Target, an RNA-binding protein from Oscillospiraceae (possibly a single domain of it): MAKKKEEAKALLYKGRQLVKRGNVIIYGDACDKYYLRMTILKTKMVEDVEVATYIYIELISSADDKTVKKAERQDMYEALDIGGFWLEEALGAN

Starting minibinder, 86 residues: MDEEEDIIEFLKELIKQMGEELDPPFVDIIIEKVKSVVKKFKKAKKNKDDAKPYLKLLLNVLLDLFLQFIEEFEEREMRRRRRRRD

In silico complex, binder last:
């Protein structure tokens, strides 16, 4: 049975999209002046789930796709916490 | 807001979105996979041990699974549409 929802499925965090493709997660929207890119570099198995344990985080300027800020964190929450702060600061500063 | 409260708020929002975006069979799979982490969290709370590591682990496991299922769903939809055009 087809429902009328034609939109692509997405996870929202604080009103912005999180989209995963392989080991890369994009947070925000490339149409904004900045977006966040998180690259999962290490994982471990927890109860048969592959969980990220080392993540490279980049705040990216959409104008030239250059990294403006970068950091590394050891879990997804910490990565989103610092990266989300950067993103909100960068978009709100204008 | 302290870190534990922020993680709990994120978990509540994530669970809400899982119910909205995923069909019940996928939600059941996710619940089964996280069951042991939930037990460890509850045990830590009961023993008055530090439960925050298990809470963060629960969040990270749910986030990865949810994003993985969305990615897999989108890939299947793209293949279906490509075959229809061919």
């Amino acid at each position: 049975m087809a429902k009328k929802k034609e939109e692509a499925k997405a996870l929202l965090y604080k009103g912005r999209q999180l989209v995963k493709r392989g080991n890369v997660i994009i947070y925000g929207d490339a149409c904004d002046k900045y977006y966040l890119r998180m690259t999962i570099l290490k994982t471990k198995m927890v109860e048969d789930v592959e969980v990220a344990t080392y993540i490279y985080i980049e705040l990216i300027s959409s104008a030239d796709d250059k990294t403006v800020k970068k950091a590394e964190r050891q879990d997804m929450y910490e990565a989103l916490d610092i990266g989300g702060f950067w993103l909100e600061e960068a978009l709100g500063a204008n | 807001m302290d870190e534990e409260e922020d993680i709990i708020e994120f978990l509540k929002e994530l669970i809400k979105q899982m119910g909205e975006e995923l069909d019940p069979p996928f939600v059941d799979i996710i619940i089964e996979k996280v069951k042991s982490v939930v037990k460890k969290f509850k045990k830590a709370k009961k023993n008055k041990d530090d439960a925050k590591p298990y809470l963060k682990l629960l969040l990270n496991v749910l986030l990865d699974l949810f994003l993985q299922f969305i990615e897999e769903f989108e890939e299947r939809e793209m293949r279906r549409r490509r075959r229809r055009r061919d």

The site ran from a target loop at Lys9 to Lys14, across strand residues Leu18 to Arg21, to a helix carrying Met76, Tyr77 and Glu78, with Val46 to Val51 alongside. The binder met it mainly with helices 1 and 3, while helix 2 reached target Glu47 and Val49.

All structures here were computed, and every outcome reflects a prediction rather than a measured affinity. Each variant was built on and compared with the template, the best design up to that point. Swaps always refer to binder residues.

## Variant 1: positions 7, 48 and 61

The p.Ile7Thr + p.Lys48Asp + p.Val61Thr variant was a poorer predicted binder. In helix 1, Ile7 had rested against target Tyr77, which the smaller, polar threonine only grazed. Binder Glu3 also lost its packing on that ring, and Asp6 its hydrogen bond to it. Thr61 in helix 3 still met target Val49, and loop position 48 had no lasting contact either way. A looser hold on Tyr77 was a plausible cause, though no swap was isolated. The starting design remained the template.

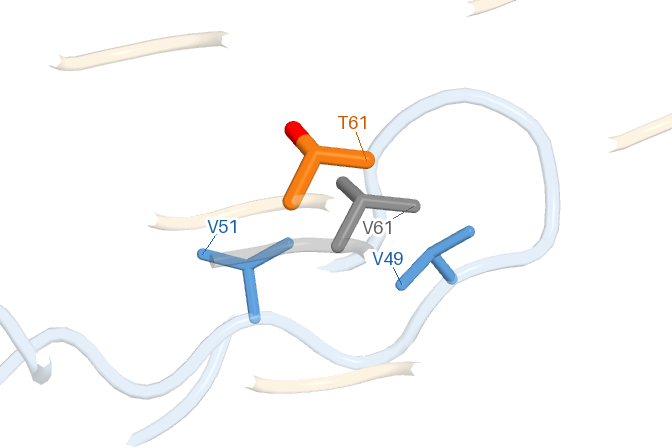
The p.Val61Thr swap beside target Val49 and Val51, with the old side chain gray, the new one orange and target residues blue. Here and below, any dashes link polar atoms that lie close in one sampled model; a bond that most other predictions lack is treated as absent in the text.

## Variant 2: positions 66 and 70

Predicted binding was stronger with p.Phe66Ile + p.Ile70Met, both in helix 3. Ile66 kept the contact with target Leu11 that the aromatic ring had made. Ile70 had lain against target Lys9 and Ala10, whereas the longer, flexible methionine reached Ala10 and Leu11. The pair may have fitted more closely around that nonpolar leucine, and both swaps entered the template.

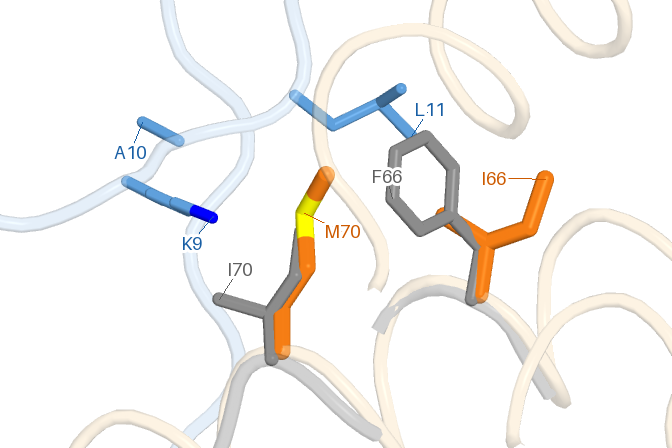
The p.Phe66Ile and p.Ile70Met swaps with target Lys9, Ala10 and Leu11.

## Variant 3: positions 68 and 70

The p.Gln68Glu + p.Met70Val pair was predicted to destabilize the complex. Gln68 had hardly met target Lys20, and glutamate formed a salt bridge with it. The short Val70, however, touched only target Lys9, giving up methionine's contacts with Ala10 and Leu11. The lost packing perhaps outweighed the new charge pair. Neither swap was kept.

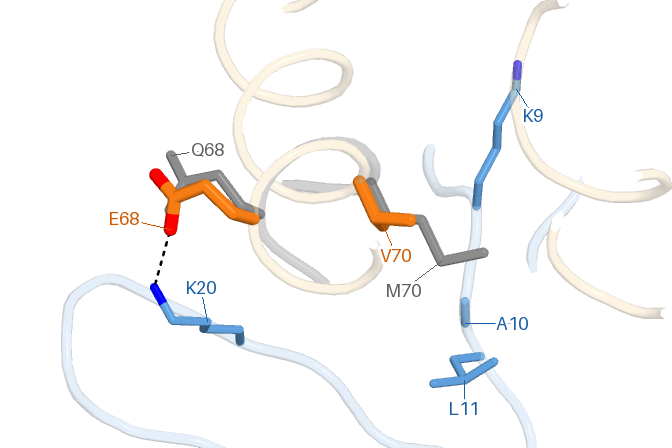
The p.Gln68Glu and p.Met70Val swaps with target Lys9, Ala10, Leu11 and Lys20.

## Variant 4: position 40

With p.Lys40Asp, predicted binding was essentially unchanged. This helix 2 swap replaced a salt bridge to target Glu47 with two negative charges close together. Tolerance of that reversal suggested that the bridge contributed little, as is common where water screens surface charges. The template retained Lys40.

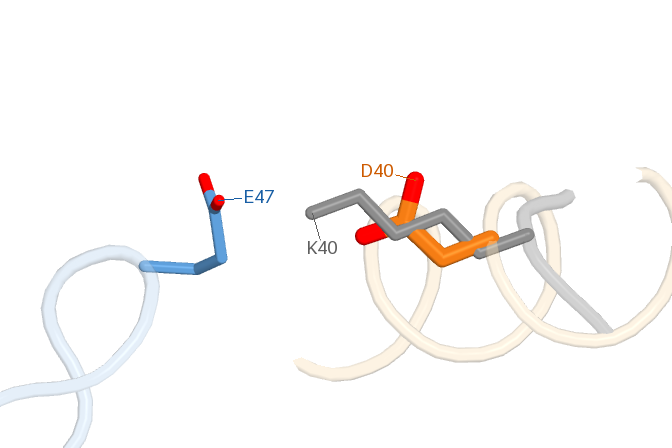
The p.Lys40Asp swap next to target Glu47.

## Variant 5: position 63

The single swap p.Leu63Ala was predicted to diminish binding. Leucine had extended from helix 3 onto target Met76, which alanine's methyl group scarcely reached. Binder Lys56 also lost its salt bridge to target Asp75 while gaining contact with Tyr77. Trimming the leucine probably left a gap in a hydrophobic part of the interface, and Leu63 stayed.

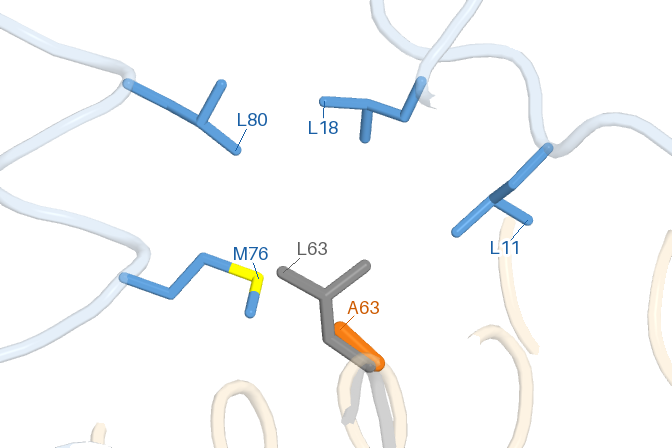
The p.Leu63Ala swap among target Leu11, Leu18, Met76 and Leu80.

## Variant 6: positions 21 and 72

The p.Glu21Leu + p.Glu72Arg variant was a better predicted binder. Glu21 in helix 1 had only brushed target Lys9, but leucine settled against Lys9, Ala10 and Leu11, a stretch offering nonpolar surface. Position 72 made no persistent target contact before or after. The added packing was the likelier explanation, although the pair also made the binder less negative. Both swaps were carried forward.

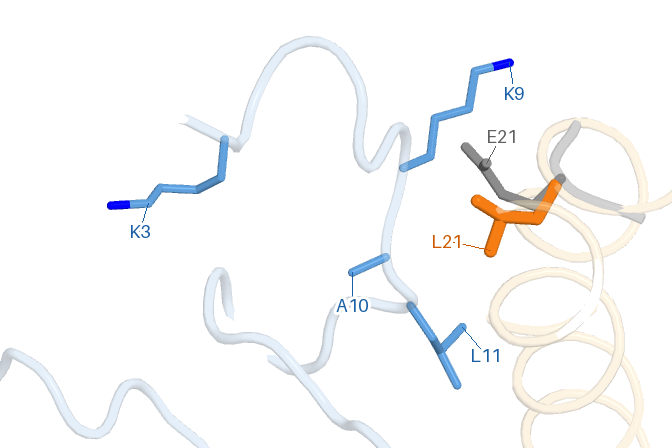
The p.Glu21Leu swap with target Lys3, Lys9, Ala10 and Leu11.

## Variant 7: positions 20 and 40

Predicted binding held about level with p.Glu20Gln + p.Lys40Arg. Gln20 in helix 1 made glancing contact with target Lys9, where glutamate had made no steady contact. Arg40 preserved lysine's salt bridge to target Glu47 without its packing, again suggesting an undemanding position. The template stood.

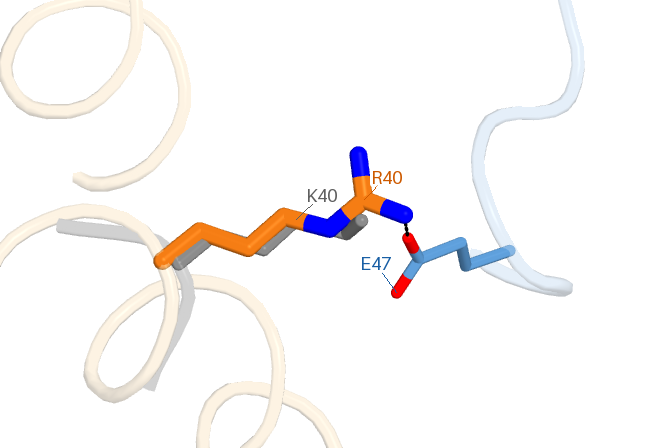
The p.Lys40Arg swap next to target Glu47.

## Variant 8: position 57

The p.Leu57Gln swap made little difference to predicted binding. Leu57 in helix 3 had touched target Val46 and Val51, while glutamine kept only Val46. This spot apparently accepted a polar side chain of similar size, but the swap was not adopted.

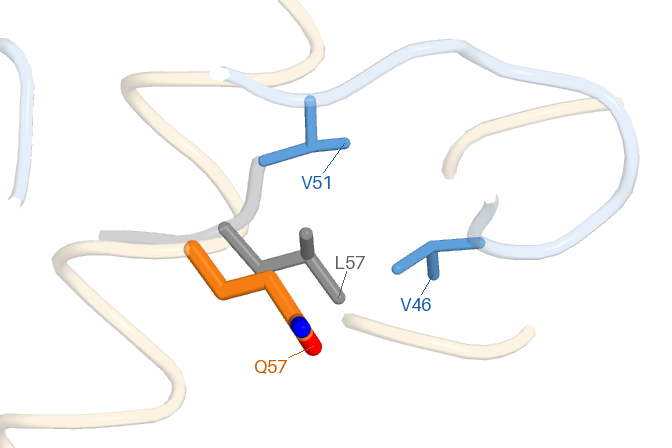
The p.Leu57Gln swap beside target Val46 and Val51.

## Variant 9: positions 21 and 63

For p.Leu21Arg + p.Leu63Met, predicted binding was weaker. Arg21 touched target Ala10 and hydrogen-bonded to its backbone, but lost leucine's contacts with Lys9 and Leu11. Met63 kept target Met76 and added Leu80. Uncovering Leu11 while bringing positive charge to a lysine-rich region may have been costly, though the methionine could also have fitted less well. Both leucines remained.

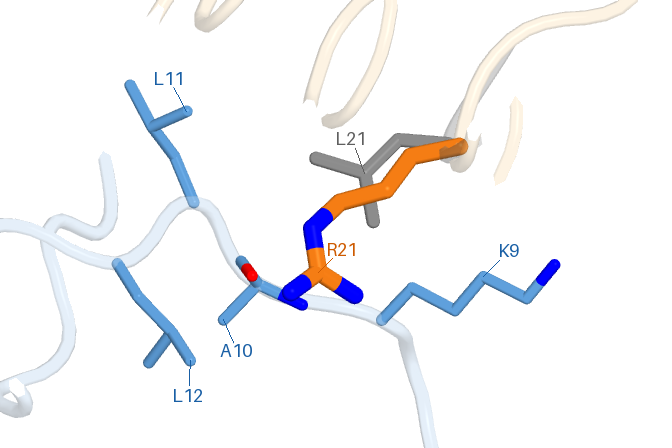
The p.Leu21Arg swap with target Lys9, Ala10, Leu11 and Leu12.

## Variant 10: position 10

On its own, p.Phe10Ile was predicted to boost binding. The phenylalanine in helix 1 had contacted target Tyr13 and Leu80; isoleucine contacted Tyr13, Lys14 and Tyr77. Around it, binder Asp6 gained a salt bridge to target Lys14, Lys56 gained packing on Tyr77, and Asn60 reached Val51. The compact, branched side chain may have let the binder sit more snugly. This variant became the template.

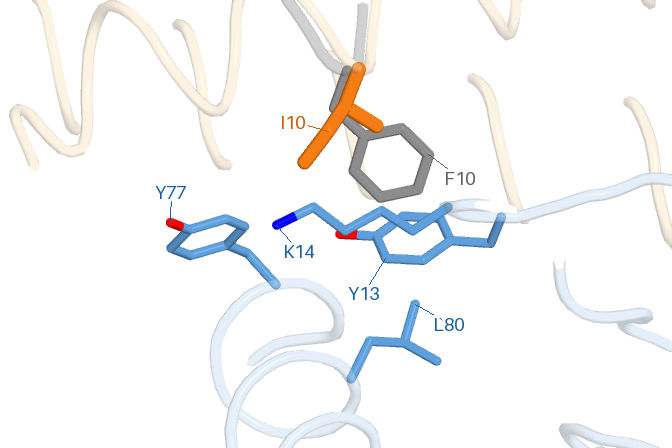
The p.Phe10Ile swap among target Tyr13, Lys14, Tyr77 and Leu80.

## Variant 11: position 56

The p.Lys56Arg variant was a comparable predicted binder. Lysine in helix 3 had touched target Tyr77 and paired with Glu78. Arginine did both, also bridging to Asp75 and lying against Glu78. Either positive side chain seemed to suit this acidic patch, and the template kept lysine.

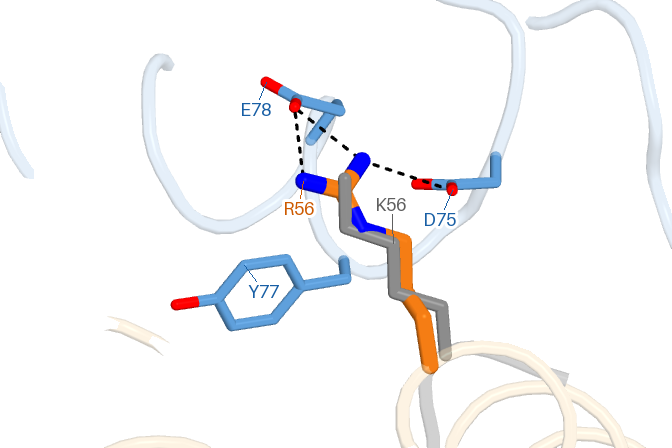
The p.Lys56Arg swap with target Asp75, Tyr77 and Glu78.

## Variant 12: positions 7, 21 and 71

Together, p.Ile7Val + p.Leu21Lys + p.Glu71Arg were predicted to diminish binding. Val7 still touched target Tyr77. Lys21 met target Ala8, Lys9 and the Ala10 backbone but, like arginine earlier, lost Leu11. In helix 3, Glu71 had formed a salt bridge with target Lys20 and a hydrogen bond to the Gly22 backbone. Arginine lost both and put a positive charge beside target Arg21, although binder Asp64 picked up a bridge to Lys20. Either new positive residue could have been responsible, and all three swaps were dropped.

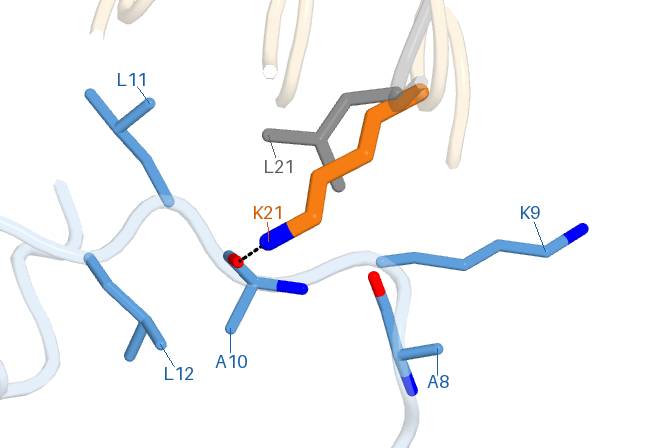
The p.Leu21Lys swap along target Ala8 to Leu12.

## Variant 13: positions 60, 62 and 65

The helix 3 combination p.Asn60Ala + p.Leu62Val + p.Leu65Phe was predicted to stabilize the complex. Ala60 stayed against target Met76 but gave up asparagine's hydrogen bond to that residue's backbone and its contact with Val51. Phe65 met target Val49 as leucine had, and position 62 remained off the interface. The contacts did not explain the gain, though alanine generally favors helices and is easier to bury than an amide. All three swaps joined the template.

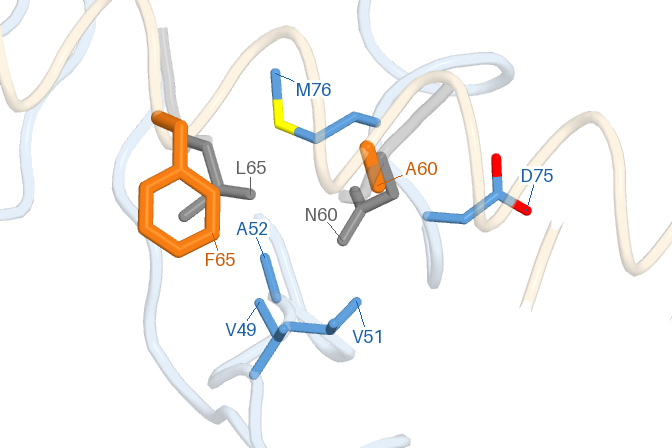
The p.Asn60Ala and p.Leu65Phe swaps with target Val49, Val51, Ala52, Asp75 and Met76.

## Variant 14: positions 14, 33 and 56

The p.Leu14Met + p.Lys33Tyr + p.Lys56Arg variant proved a poorer predicted binder. Met14 in helix 1 kept target Leu11 and added Tyr13. In helix 2, Lys33 had lain on target Val49, whereas tyrosine met Glu47 instead. Arg56 maintained both salt bridges, and binder Leu57 lost target Val51. Since p.Lys56Arg alone had been neutral on an earlier template, the other two swaps were likelier causes. None was retained.

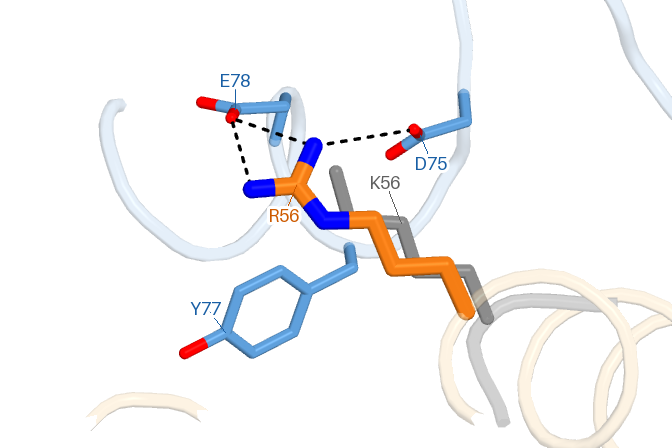
The p.Lys56Arg swap beside target Asp75, Tyr77 and Glu78.

## Variant 15: positions 56 and 61

Predicted binding stayed much the same with p.Lys56Arg + p.Val61Thr. Arg56 again bridged to target Asp75 and Glu78, with additional packing on both. Thr61, close to valine in shape, still touched target Val49, although binder Phe65 no longer did. This tolerance hinted that Thr61 was not the main problem in variant 1. The template was unchanged.

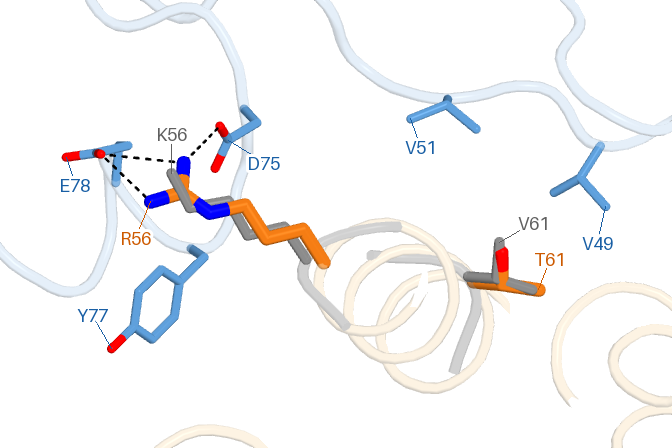
The p.Lys56Arg and p.Val61Thr swaps with target Val49, Val51, Asp75, Tyr77 and Glu78.

## Variant 16: positions 33 and 63

With p.Lys33Tyr + p.Leu63Ile, predicted binding was far weaker. Tyr33 again traded target Val49 for Glu47. Leu63 by now rested on target Tyr13, as did its replacement, and binder Asp6 lost its packing on target Tyr77. These modest shifts hardly accounted for so large a drop. Isoleucine's branch near the backbone may have fitted badly, but Tyr33 had also appeared in a weaker variant before. Neither swap was kept.

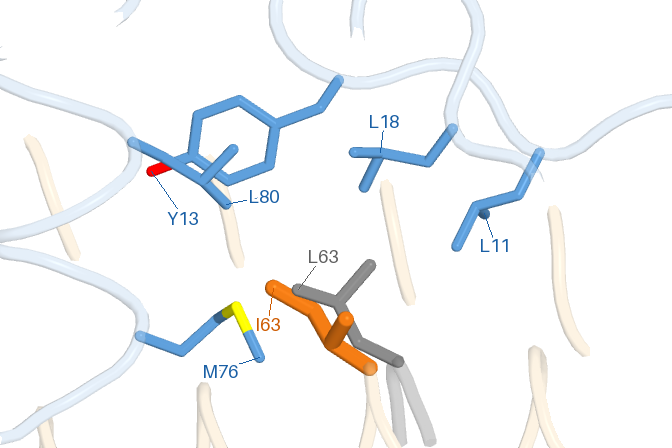
The p.Leu63Ile swap among target Leu11, Tyr13, Leu18, Met76 and Leu80.

## The final design

The best design was variant 13, a far better predicted binder than the start, with a confidently modelled interface. It carried p.Phe10Ile + p.Glu21Leu + p.Asn60Ala + p.Leu62Val + p.Leu65Phe + p.Phe66Ile + p.Ile70Met + p.Glu72Arg.

Final sequence: MDEEEDIIEILKELIKQMGELLDPPFVDIIIEKVKSVVKKFKKAKKNKDDAKPYLKLLLAVVLDFILQFMERFEEREMRRRRRRRD

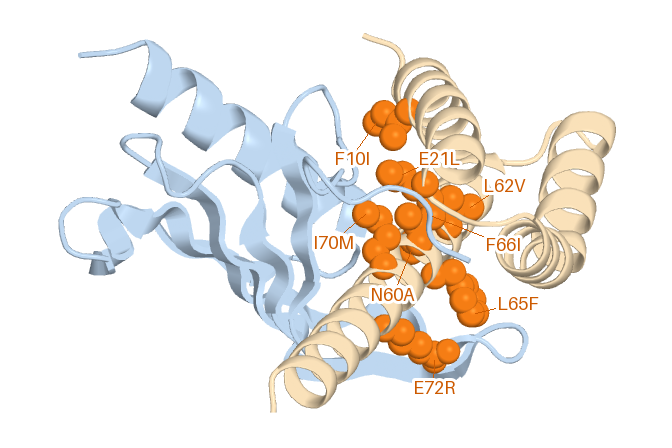
The whole final complex, with the target pale blue, the binder pale orange and side chains that differ from the start as orange spheres.

## What the predictions favored

The predictions favored aliphatic side chains around target Ala10 and Leu11, supplied by binder Leu14, Leu21, Ile66, Leu67 and Met70. Near target Tyr13, Met76 and Tyr77, they favored binder Ile10 over phenylalanine and Leu63 over alanine, the two preferences established by single swaps. Ile7 on target Tyr77, a small Ala60 on Met76 and Phe65 on Val49 were supported only in combinations.

The best design also matched charges, with binder Glu71 at target Lys20, Asp6 at Lys14, and Lys56 at Asp75 and Glu78, where arginine served about equally well. Binder positions 40, 57 and 61 tolerated the swaps tried there without a clear predicted gain.

The clearest thing to avoid was trimming binder Leu63, and every variant that replaced it was a poorer predicted binder. With less certainty, because they came with other swaps, the predictions also disfavored threonine at 7, positive charge at 21 or 71, tyrosine at 33 and a short valine at 70.